# Fitting an antibody Fv to ribosome-binding factor A

Ribosome-binding factor A from Methylobacterium offers a chemically mixed site: acidic loops lie beside strands bearing arginines and aromatic rings, with a helix along one side. A binder has to cover the nonpolar surfaces while giving partners to the polar groups it takes out of water. Every structure and binding effect described here is a computed prediction, and none has been measured.

Target sequence: MTEQEIRQVANEVLRETLGPHGFESADVRPAPDFDGEPSLHVTAHFRPKAGVTSGDASTRALSALRKRLLDKGEERFPYIRYDYPDDEVLGDDPSEPMPDRH

Starting Fv: VH: EVQLVQSGAEVKKPGASVKVSCKASGYTFTRYNMHWVRQAPGQGLEWIGYINTKNGQPTYRRKFQGRVTMTADTSTSTVYMELSSLRSEDTAVYYCARAIYRKDDSWLDYWGQGTLVTVSS VL: DVQVTQSPSSLSASVGDRVTITCRSSQSLQLLGFKVYTSWYLHKPGKAPQLLIYEASNRYSGVPDRFSGSGSGTDFTLTISSLQPEDFATYYCQQTYFWLLTFGQGTKVEIK

The predicted pose of the binder on its target:
Amino acid sequence: MTEQEIRQVANEVLRETLGPHGFESADVRPAPDFDGEPSLHVTAHFRPKAGVTSGDASTRALSALRKRLLDKGEERFPYIRYDYPDDEVLGDDPSEPMPDRH
Amino acid sequence: EVQLVQSGAEVKKPGASVKVSCKASGYTFTRYNMHWVRQAPGQGLEWIGYINTKNGQPTYRRKFQGRVTMTADTSTSTVYMELSSLRSEDTAVYYCARAIYRKDDSWLDYWGQGTLVTVSS
Amino acid sequence: DVQVTQSPSSLSASVGDRVTITCRSSQSLQLLGFKVYTSWYLHKPGKAPQLLIYEASNRYSGVPDRFSGSGSGTDFTLTISSLQPEDFATYYCQQTYFWLLTFGQGTKVEIK
């Protein structure tokens, strides 16, 4: 499949599976994985202050995307990165402890 | 003092499942992803995956897809890793490790003490 | 099955020696224009791994000055300028790629 066709499928599937969790769009980049196998890097973008995505929802999203791609003859494995715009980069110096907030 | 304290050693038969716990203390649990790494006897470190502790979203290395489940309990600051359909080659010390993420980089600054899982018939 | 190659696999050294360990990422990642990120760990039997270097060259808190990291692109290096008795251990590089991690196979540093 072309990159554009894969991106369209990824957006369709992830909207179906992750739309209730604030999914907006997906980008796709073909790339090898750490084992050297051809794969797909899928970045799922979420709206600001989106709700929590459950582990079950993530498992369903990956399974659905993998199945849909295979049905269309795309055999490369999709790795999904969940990009939440409100996630923080840790403090100014990662070598220093963050305050404990029990 | 950041601490990651793991559950005790396990002995399992092939085909069983194991669930290892990792309790975090000394920091804000939901601000850091938690990774799992294993080391089989005589082998190097092998990355398994991580969980985003804020939202419960896991990511697994492809090799473990379908056999591993990671969960987080924010009320107890505890992460769990369950590995199913165990084989003898799953015999390893399993580590949890806290991750820092910056500019698409990630590194593991604090590690649990390790949990030996032995799979034998 | 790993795209990260660490060398040497082992070495013998004496206290006071300068030790250099290399970590190389796959050329296929470089040719495709992907960036990989590197950190270094020390691991002793019966203990958890310890972070030494992050972001290729930054020493982690409490890590002695004799440890330094360098490199860019596909080639990264850990240097121990004057080996101490507590430095006999196995060293691992770790690379980050698309939020995924992998480790080099390790370098065992043994007393000569």

HC and LC denote the binder's heavy and light chains, numbered sequentially rather than by an antibody scheme. Each trial is made on the best design so far and compared with it, and mutations carry forward only where stated.

## Heavy-chain salt bridges

In trial 1, HC K54N leaves predicted binding essentially unchanged. HC Lys54, in CDR-H2, forms a salt bridge with target Asp87. The neutral asparagine hydrogen-bonds to the same carboxylate, as HC Asn52 now does, while the bridge from HC Arg31 to target Glu88 is lost. Hydrogen bonds seem able to stand in for charge pairing at this loop.

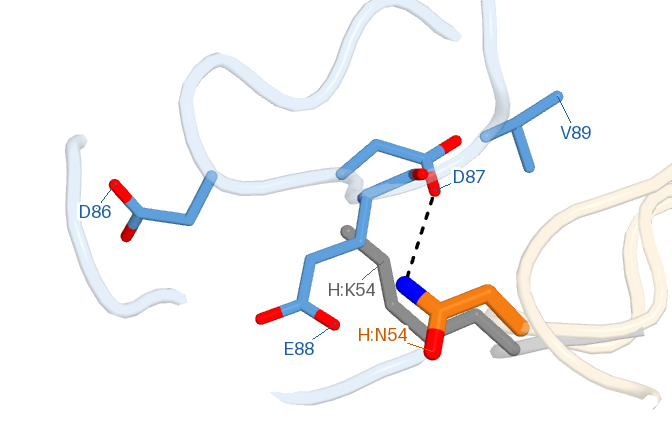
HC K54N is shown with the old side chain in gray, the new one in orange, and target Asp86, Asp87, Glu88 and Val89 in blue. The close-ups each come from a single predicted structure, whose polar contacts are dashed; the discussion ignores those that don't recur across predictions.

Trial 2 pairs HC D104T with LC Y60F and comes out behind in the prediction. HC Asp104 in CDR-H3 forms a salt bridge with target Arg81, whereas LC Tyr60 in CDR-L2 has no stable contact. The variant cannot be placed reliably on the target. Losing the negative charge opposite the arginine is the likelier cause, though neither mutation is tested alone.

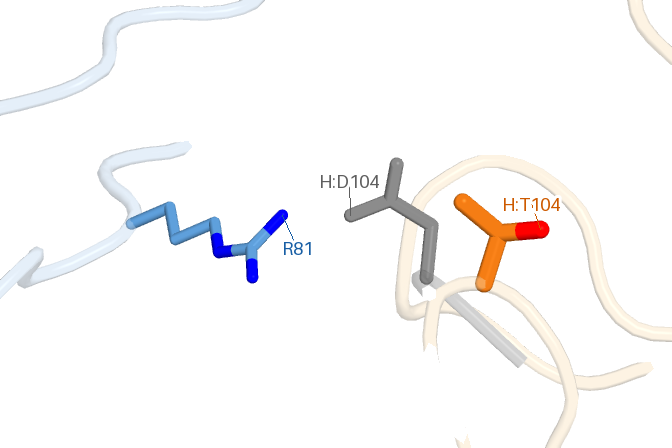
HC D104T is shown with target Arg81.

## The light chain around target Arg29 and Phe34

LC L100V, in trial 3, is predicted to be harmful. LC Leu100 in CDR-L3 rests against the rings of target Phe34 and Tyr79. Valine is also hydrophobic, but it is shorter and branches nearer the backbone, so it may fail to reach both. The variant yields no dependable model of the complex in which to check this.

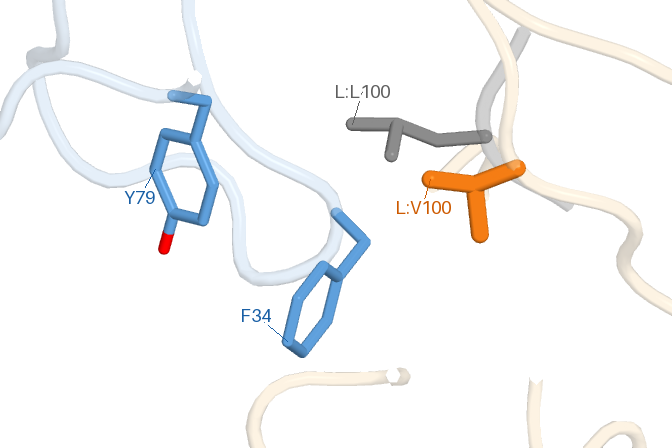
LC L100V appears beside target Phe34 and Tyr79.

Trial 4, LC Y97F, is predicted to be harmless. Removing the hydroxyl from this CDR-L3 tyrosine costs a hydrogen bond to the backbone of target Pro32, but the ring still lies against target Phe34 and His41 and adds Ala31. Elsewhere, HC Tyr101 gains a backbone hydrogen bond with target Leu90, and HC Arg31 loses its salt bridge. The hydroxyl appears dispensable in this setting.

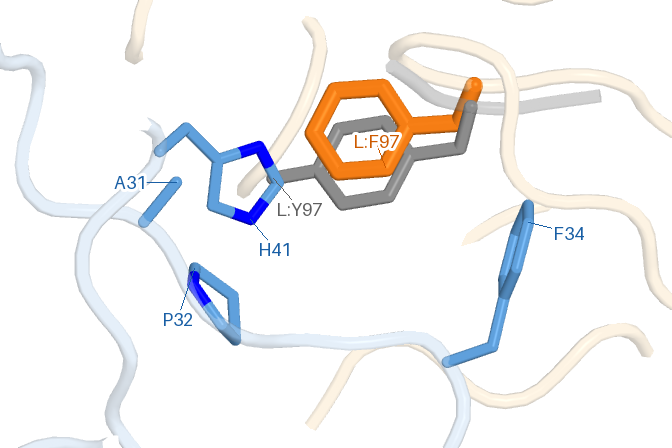
LC Y97F is drawn among target Ala31, Pro32, Phe34 and His41.

With LC G33N in trial 5, the design scores about level. Glycine at this CDR-L1 position only grazes target Arg29, and asparagine does no more, so its amide finds no partner on the target. The bridge between HC Arg31 and target Glu88 again disappears without evident cost.

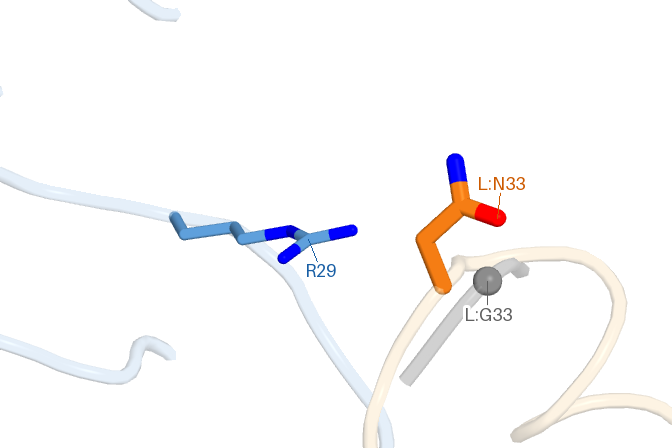
LC G33N is shown near target Arg29.

## CDR-H2 and CDR-L3 along the target's strands

Trial 6 combines HC Q57D with LC W99E, and predicted binding is about unchanged. HC Gln57 in CDR-H2 lies against target Ser58 and Tyr82. Aspartate keeps the ring contact and hydrogen-bonds to target Thr53, Ser58 and Tyr84. In CDR-L3, glutamate touches target Arg81 as tryptophan did, without forming a salt bridge. The two mutations could each be neutral, or they could offset one another.

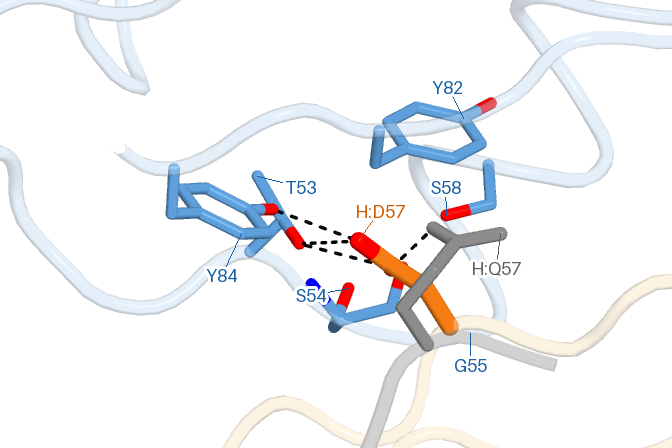
HC Q57D is shown with target Thr53, Ser54, Gly55, Ser58, Tyr82 and Tyr84.

HC Y27K and LC F98Y, in trial 7, come out neither ahead nor behind. HC position 27 in CDR-H1 makes no lasting contact with either side chain. LC Phe98 in CDR-L3 touches target His41, Val42, Tyr79 and Arg81, while the more polar tyrosine meets target Arg29 and His41. A new hydrogen bond from HC Asn55 to target Tyr84 may help make up for the lost packing.

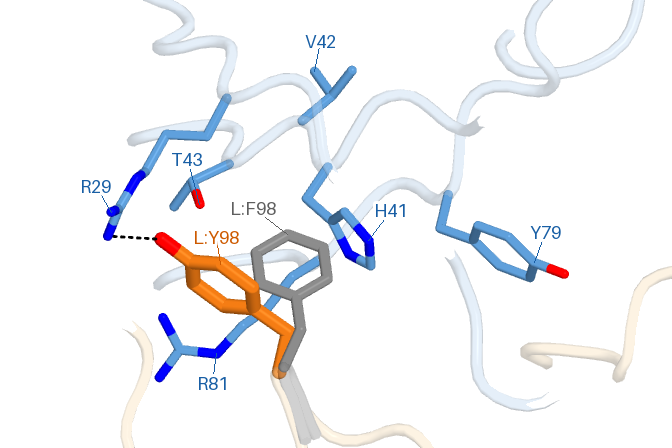
LC F98Y appears with target Arg29, His41, Val42, Thr43, Tyr79 and Arg81.

## The CDR-H1 rim and the target's helix

In trial 8, HC Y32L comes out ahead in the prediction and is carried forward. Neither tyrosine nor leucine at this CDR-H1 position holds a steady contact with the target, and HC Tyr101 loses its hydrogen bond to target Arg81. The contacts do not explain the gain, although the smaller side chain might alter how neighboring loops settle.

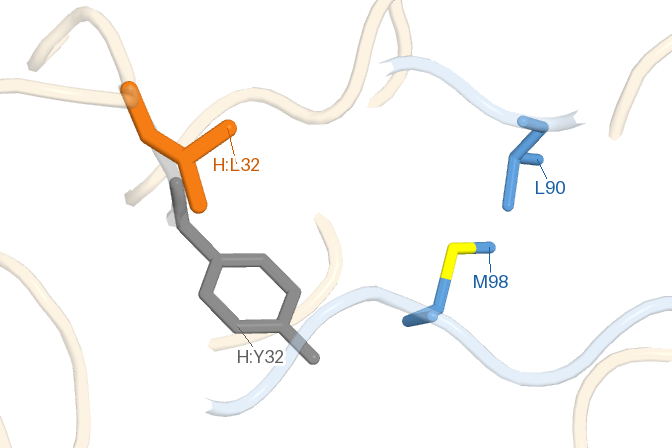
HC Y32L is drawn with target Leu90 and Met98.

Trial 9 introduces HC P58F and LC E55K, and predicted binding is improved, so both are kept. HC Pro58 in CDR-H2 has no stable contact, but phenylalanine reaches the target helix at Ser58, Thr59 and Leu62, plausibly burying nonpolar surface. LC position 55 in CDR-L2 makes no steady contact before or after, though reversing its charge could suit an acidic target. The new ring is the more visible explanation, but the gain belongs to the pair.

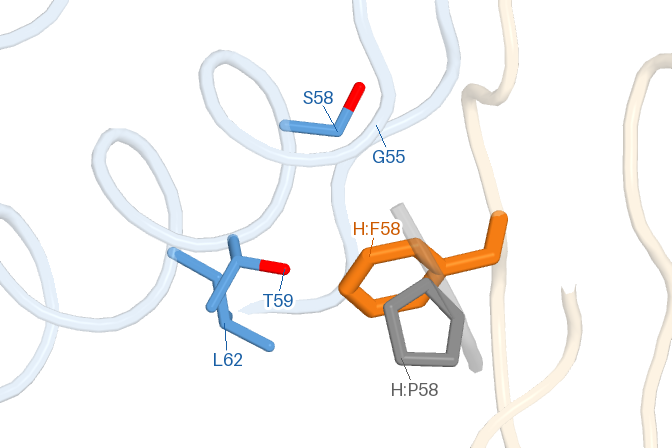
HC P58F is shown beside target Gly55, Ser58, Thr59 and Leu62.

## The CDR-H2 turn and the end of CDR-L3

Trial 10, HC Q57D with LC L101F, scores about the same as the best design so far. HC Gln57 now touches only target Tyr82, and aspartate adds hydrogen bonds to target Ser58 and Tyr84. LC position 101 in CDR-L3 merely brushes target Phe34, whether leucine or phenylalanine. The added polar contacts bring no net benefit in this combination.

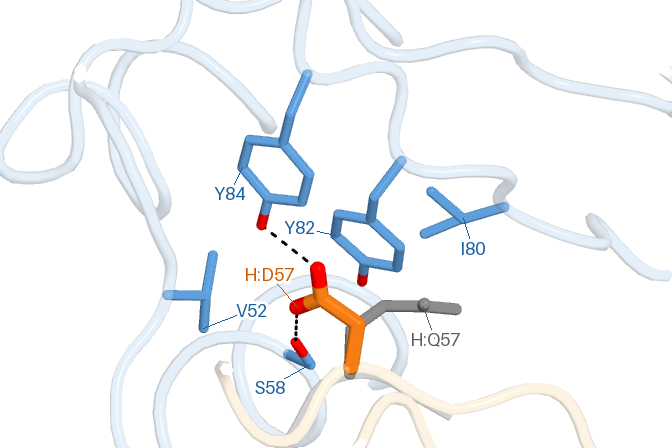
HC Q57D appears among target Val52, Ser58, Ile80, Tyr82 and Tyr84.

LC Y60M and LC L100N, in trial 11, fall far behind in the prediction. LC Leu100 lies against target Phe34, His41 and Tyr79, and asparagine retains only Phe34. Methionine in CDR-L2 picks up a contact with target Pro94. A short, polar amide among aromatic rings is the probable liability, consistent with the valine result at this position, although the methionine may share responsibility.

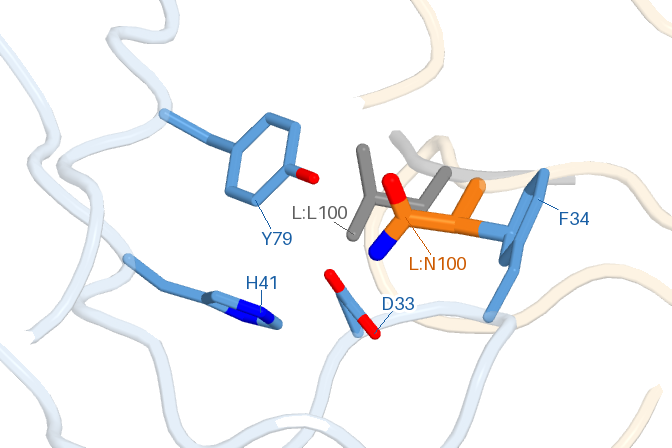
LC L100N is shown with target Asp33, Phe34, His41 and Tyr79.

With HC N52P and HC G56R in trial 12, predicted binding is reduced. Proline loses the glancing contact of HC Asn52 with target Asp87. HC Gly56 skims target Thr53, Gly55 and Ser58, and arginine skims only the last two. These small changes explain little. Proline restricts the backbone and glycine permits unusual angles, so either mutation could distort CDR-H2.

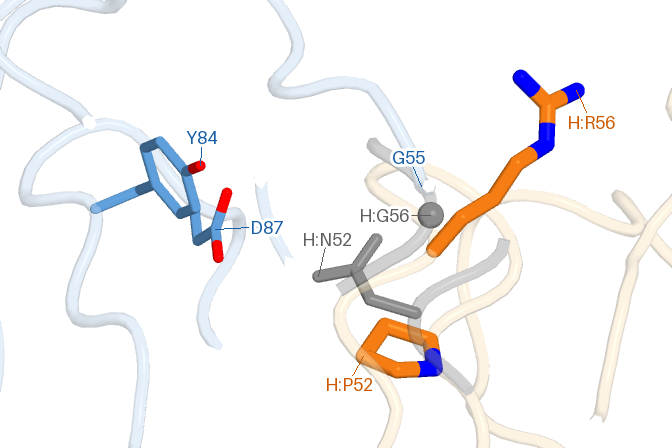
HC G56R and HC N52P are drawn with target Gly55, Tyr84 and Asp87.

Trial 13 makes HC Q57D alone, which scores above the best design so far and is retained. Where glutamine only rests on target Tyr82, aspartate lies against Tyr82 and Tyr84 and hydrogen-bonds to target Thr53, Ser58 and Tyr84. A compact carboxylate seems well suited to these hydroxyl-bearing residues. HC Asn55 also gains a backbone hydrogen bond with target Gly55, while HC Leu32 and HC Arg102 meet target Leu90.

Trial 10 starts from the same design, so LC L101F appears to cancel the benefit there. LC W99E may do likewise in trial 6, but that background differs.

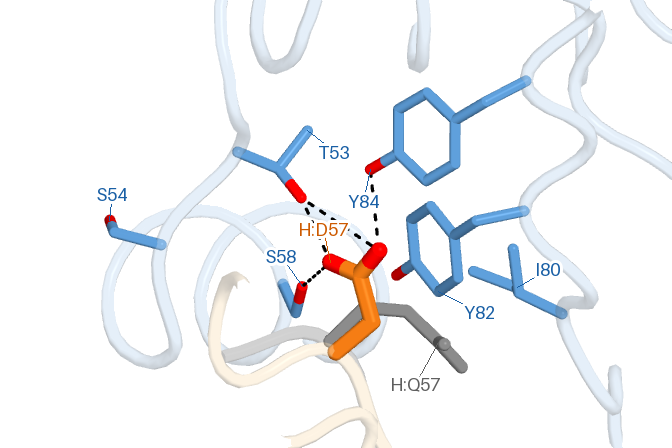
HC Q57D is shown amid target Thr53, Ser54, Ser58, Ile80, Tyr82 and Tyr84.

## Light-chain loops facing the target's arginines

In trial 14, LC F34I and LC W99P together are predicted to be helpful, and both carry forward. In CDR-L1, isoleucine keeps phenylalanine's contact with target Arg29 but gives up Ala31. LC Trp99 by now touches target His41, Tyr79, Ile80 and Arg81, of which proline keeps only Arg81.

The surroundings shift as well. The backbone of HC Lys103 hydrogen-bonds to target Arg81, LC Leu29 meets target Phe34, and LC Leu32 meets target Ala31. Hydrogen bonds from HC Thr59 and LC Tyr97 to the target backbone are lost, as is the contact of LC Val2 with target Phe34. Smaller side chains and a stiffer CDR-L3 may let the Fv seat differently, but neither mutation can be credited separately.

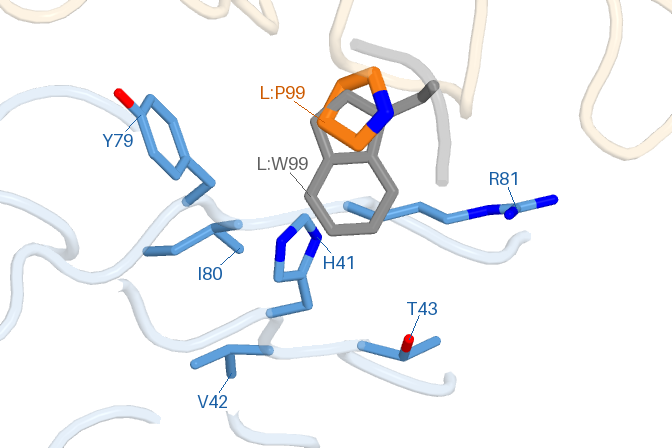
LC W99P appears with target His41, Val42, Thr43, Tyr79, Ile80 and Arg81.

LC L32Q, in trial 15, makes little difference to predicted binding. Glutamine lies against target Ala31 as leucine does, suggesting that this CDR-L1 contact need not be strictly hydrophobic. The backbone of LC Gly33 gains a hydrogen bond to target Arg29, and LC Val4 and LC Gln95 reach target Phe34, without a net advantage.

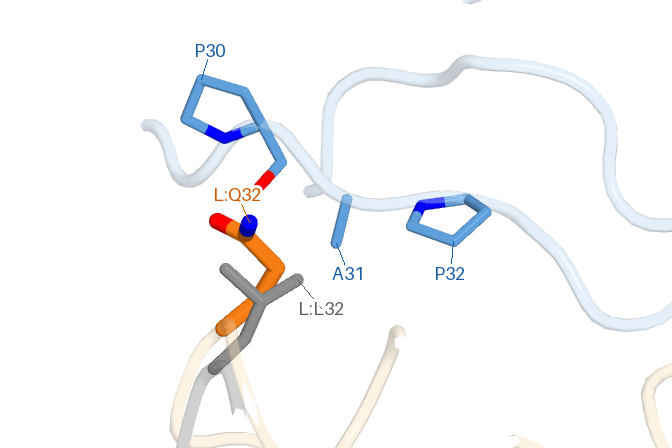
LC L32Q is shown beside target Pro30, Ala31 and Pro32.

Trial 16, LC I34E, scores below the best design so far. Isoleucine rests against target Arg29, and although glutamate could in principle pair with that arginine, it holds no stable contact. HC Arg102 loses its hydrogen bond to the backbone of target Leu90, and target Phe34 loses LC Val36 while gaining LC Gln95. Since phenylalanine and isoleucine both pack here, nonpolar surface seems more useful than an opposite charge.

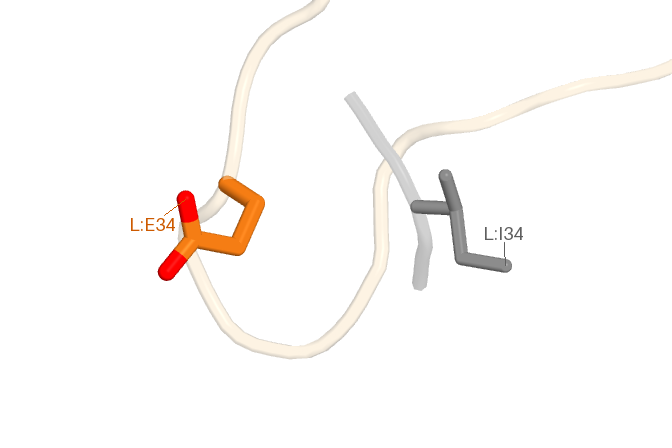
LC I34E is shown with the old binder laid onto the new pose and no target residue close enough to draw.

## CDR-H3 between target Arg81 and Pro94

In trial 17, HC Y101L is predicted to be harmless. The tyrosine, which again hydrogen-bonds to target Arg81 in this background, gives way to a leucine with no lasting contact. LC Tyr97 also loses a hydrogen bond to target Arg29. The backbone of LC Phe98 picks up target Arg81, which may compensate.

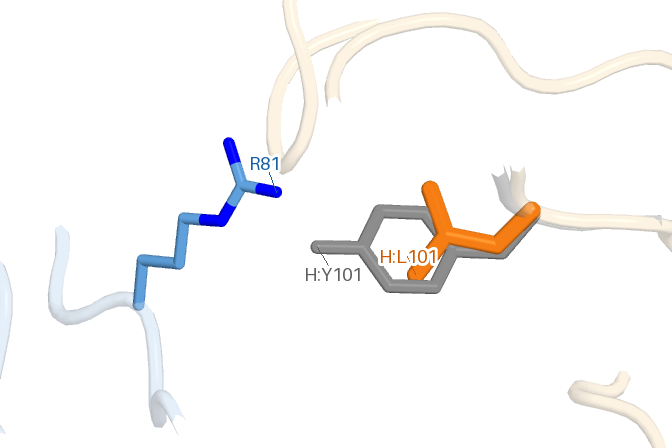
HC Y101L is drawn with target Arg81.

HC I100V, in trial 18, comes out about even in the prediction. Valine keeps isoleucine's contact with target Pro94, and LC Val4 gains one with target Phe34. The shorter branched side chain apparently suffices against this proline.

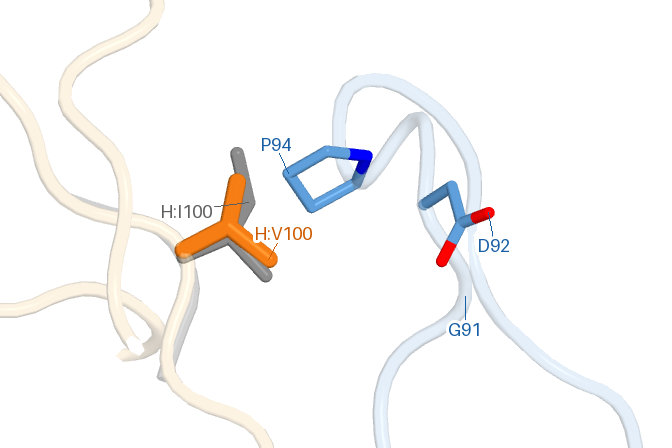
HC I100V appears beside target Gly91, Asp92 and Pro94.

## The whole interface

The best design overall is the one from trial 14, carrying HC Y32L, Q57D and P58F with LC F34I, E55K and W99P. It comes out far ahead of the start in the prediction, and its interface is modelled with confidence.

Final Fv: VH: EVQLVQSGAEVKKPGASVKVSCKASGYTFTRLNMHWVRQAPGQGLEWIGYINTKNGDFTYRRKFQGRVTMTADTSTSTVYMELSSLRSEDTAVYYCARAIYRKDDSWLDYWGQGTLVTVSS VL: DVQVTQSPSSLSASVGDRVTITCRSSQSLQLLGIKVYTSWYLHKPGKAPQLLIYKASNRYSGVPDRFSGSGSGTDFTLTISSLQPEDFATYYCQQTYFPLLTFGQGTKVEIK

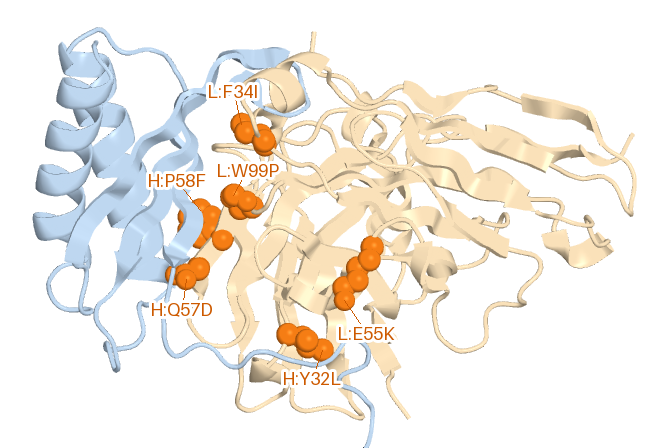
The final complex shows the target in pale blue and the binder in pale orange, with side chains that differ from the start as orange spheres.

In CDR-H2, the predictions favor aspartate at HC 57, facing target Thr53, Ser58 and Tyr84, next to phenylalanine at HC 58 on the helix. Along the target loop from Leu90 to Pro94, they favor nonpolar and basic partners: in the final model HC Leu32 touches both those residues, and HC Arg102 and LC Lys55 form salt bridges with target Asp92. Toward the strands, they favor leucine at LC 100 against target Phe34 and Tyr79, a hydrophobic residue at LC 34 against target Arg29, and LC Pro99 and an acidic HC 104 at target Arg81. The support for HC Phe58, HC Asp104, LC Lys55 and LC Pro99 comes only from paired mutations.

The changes to avoid, on these predictions, are a shorter or polar side chain at LC 100 and glutamate at LC 34. Removing the charge at HC 104 is probably unfavorable too, as is combining proline at HC 52 with arginine at HC 56.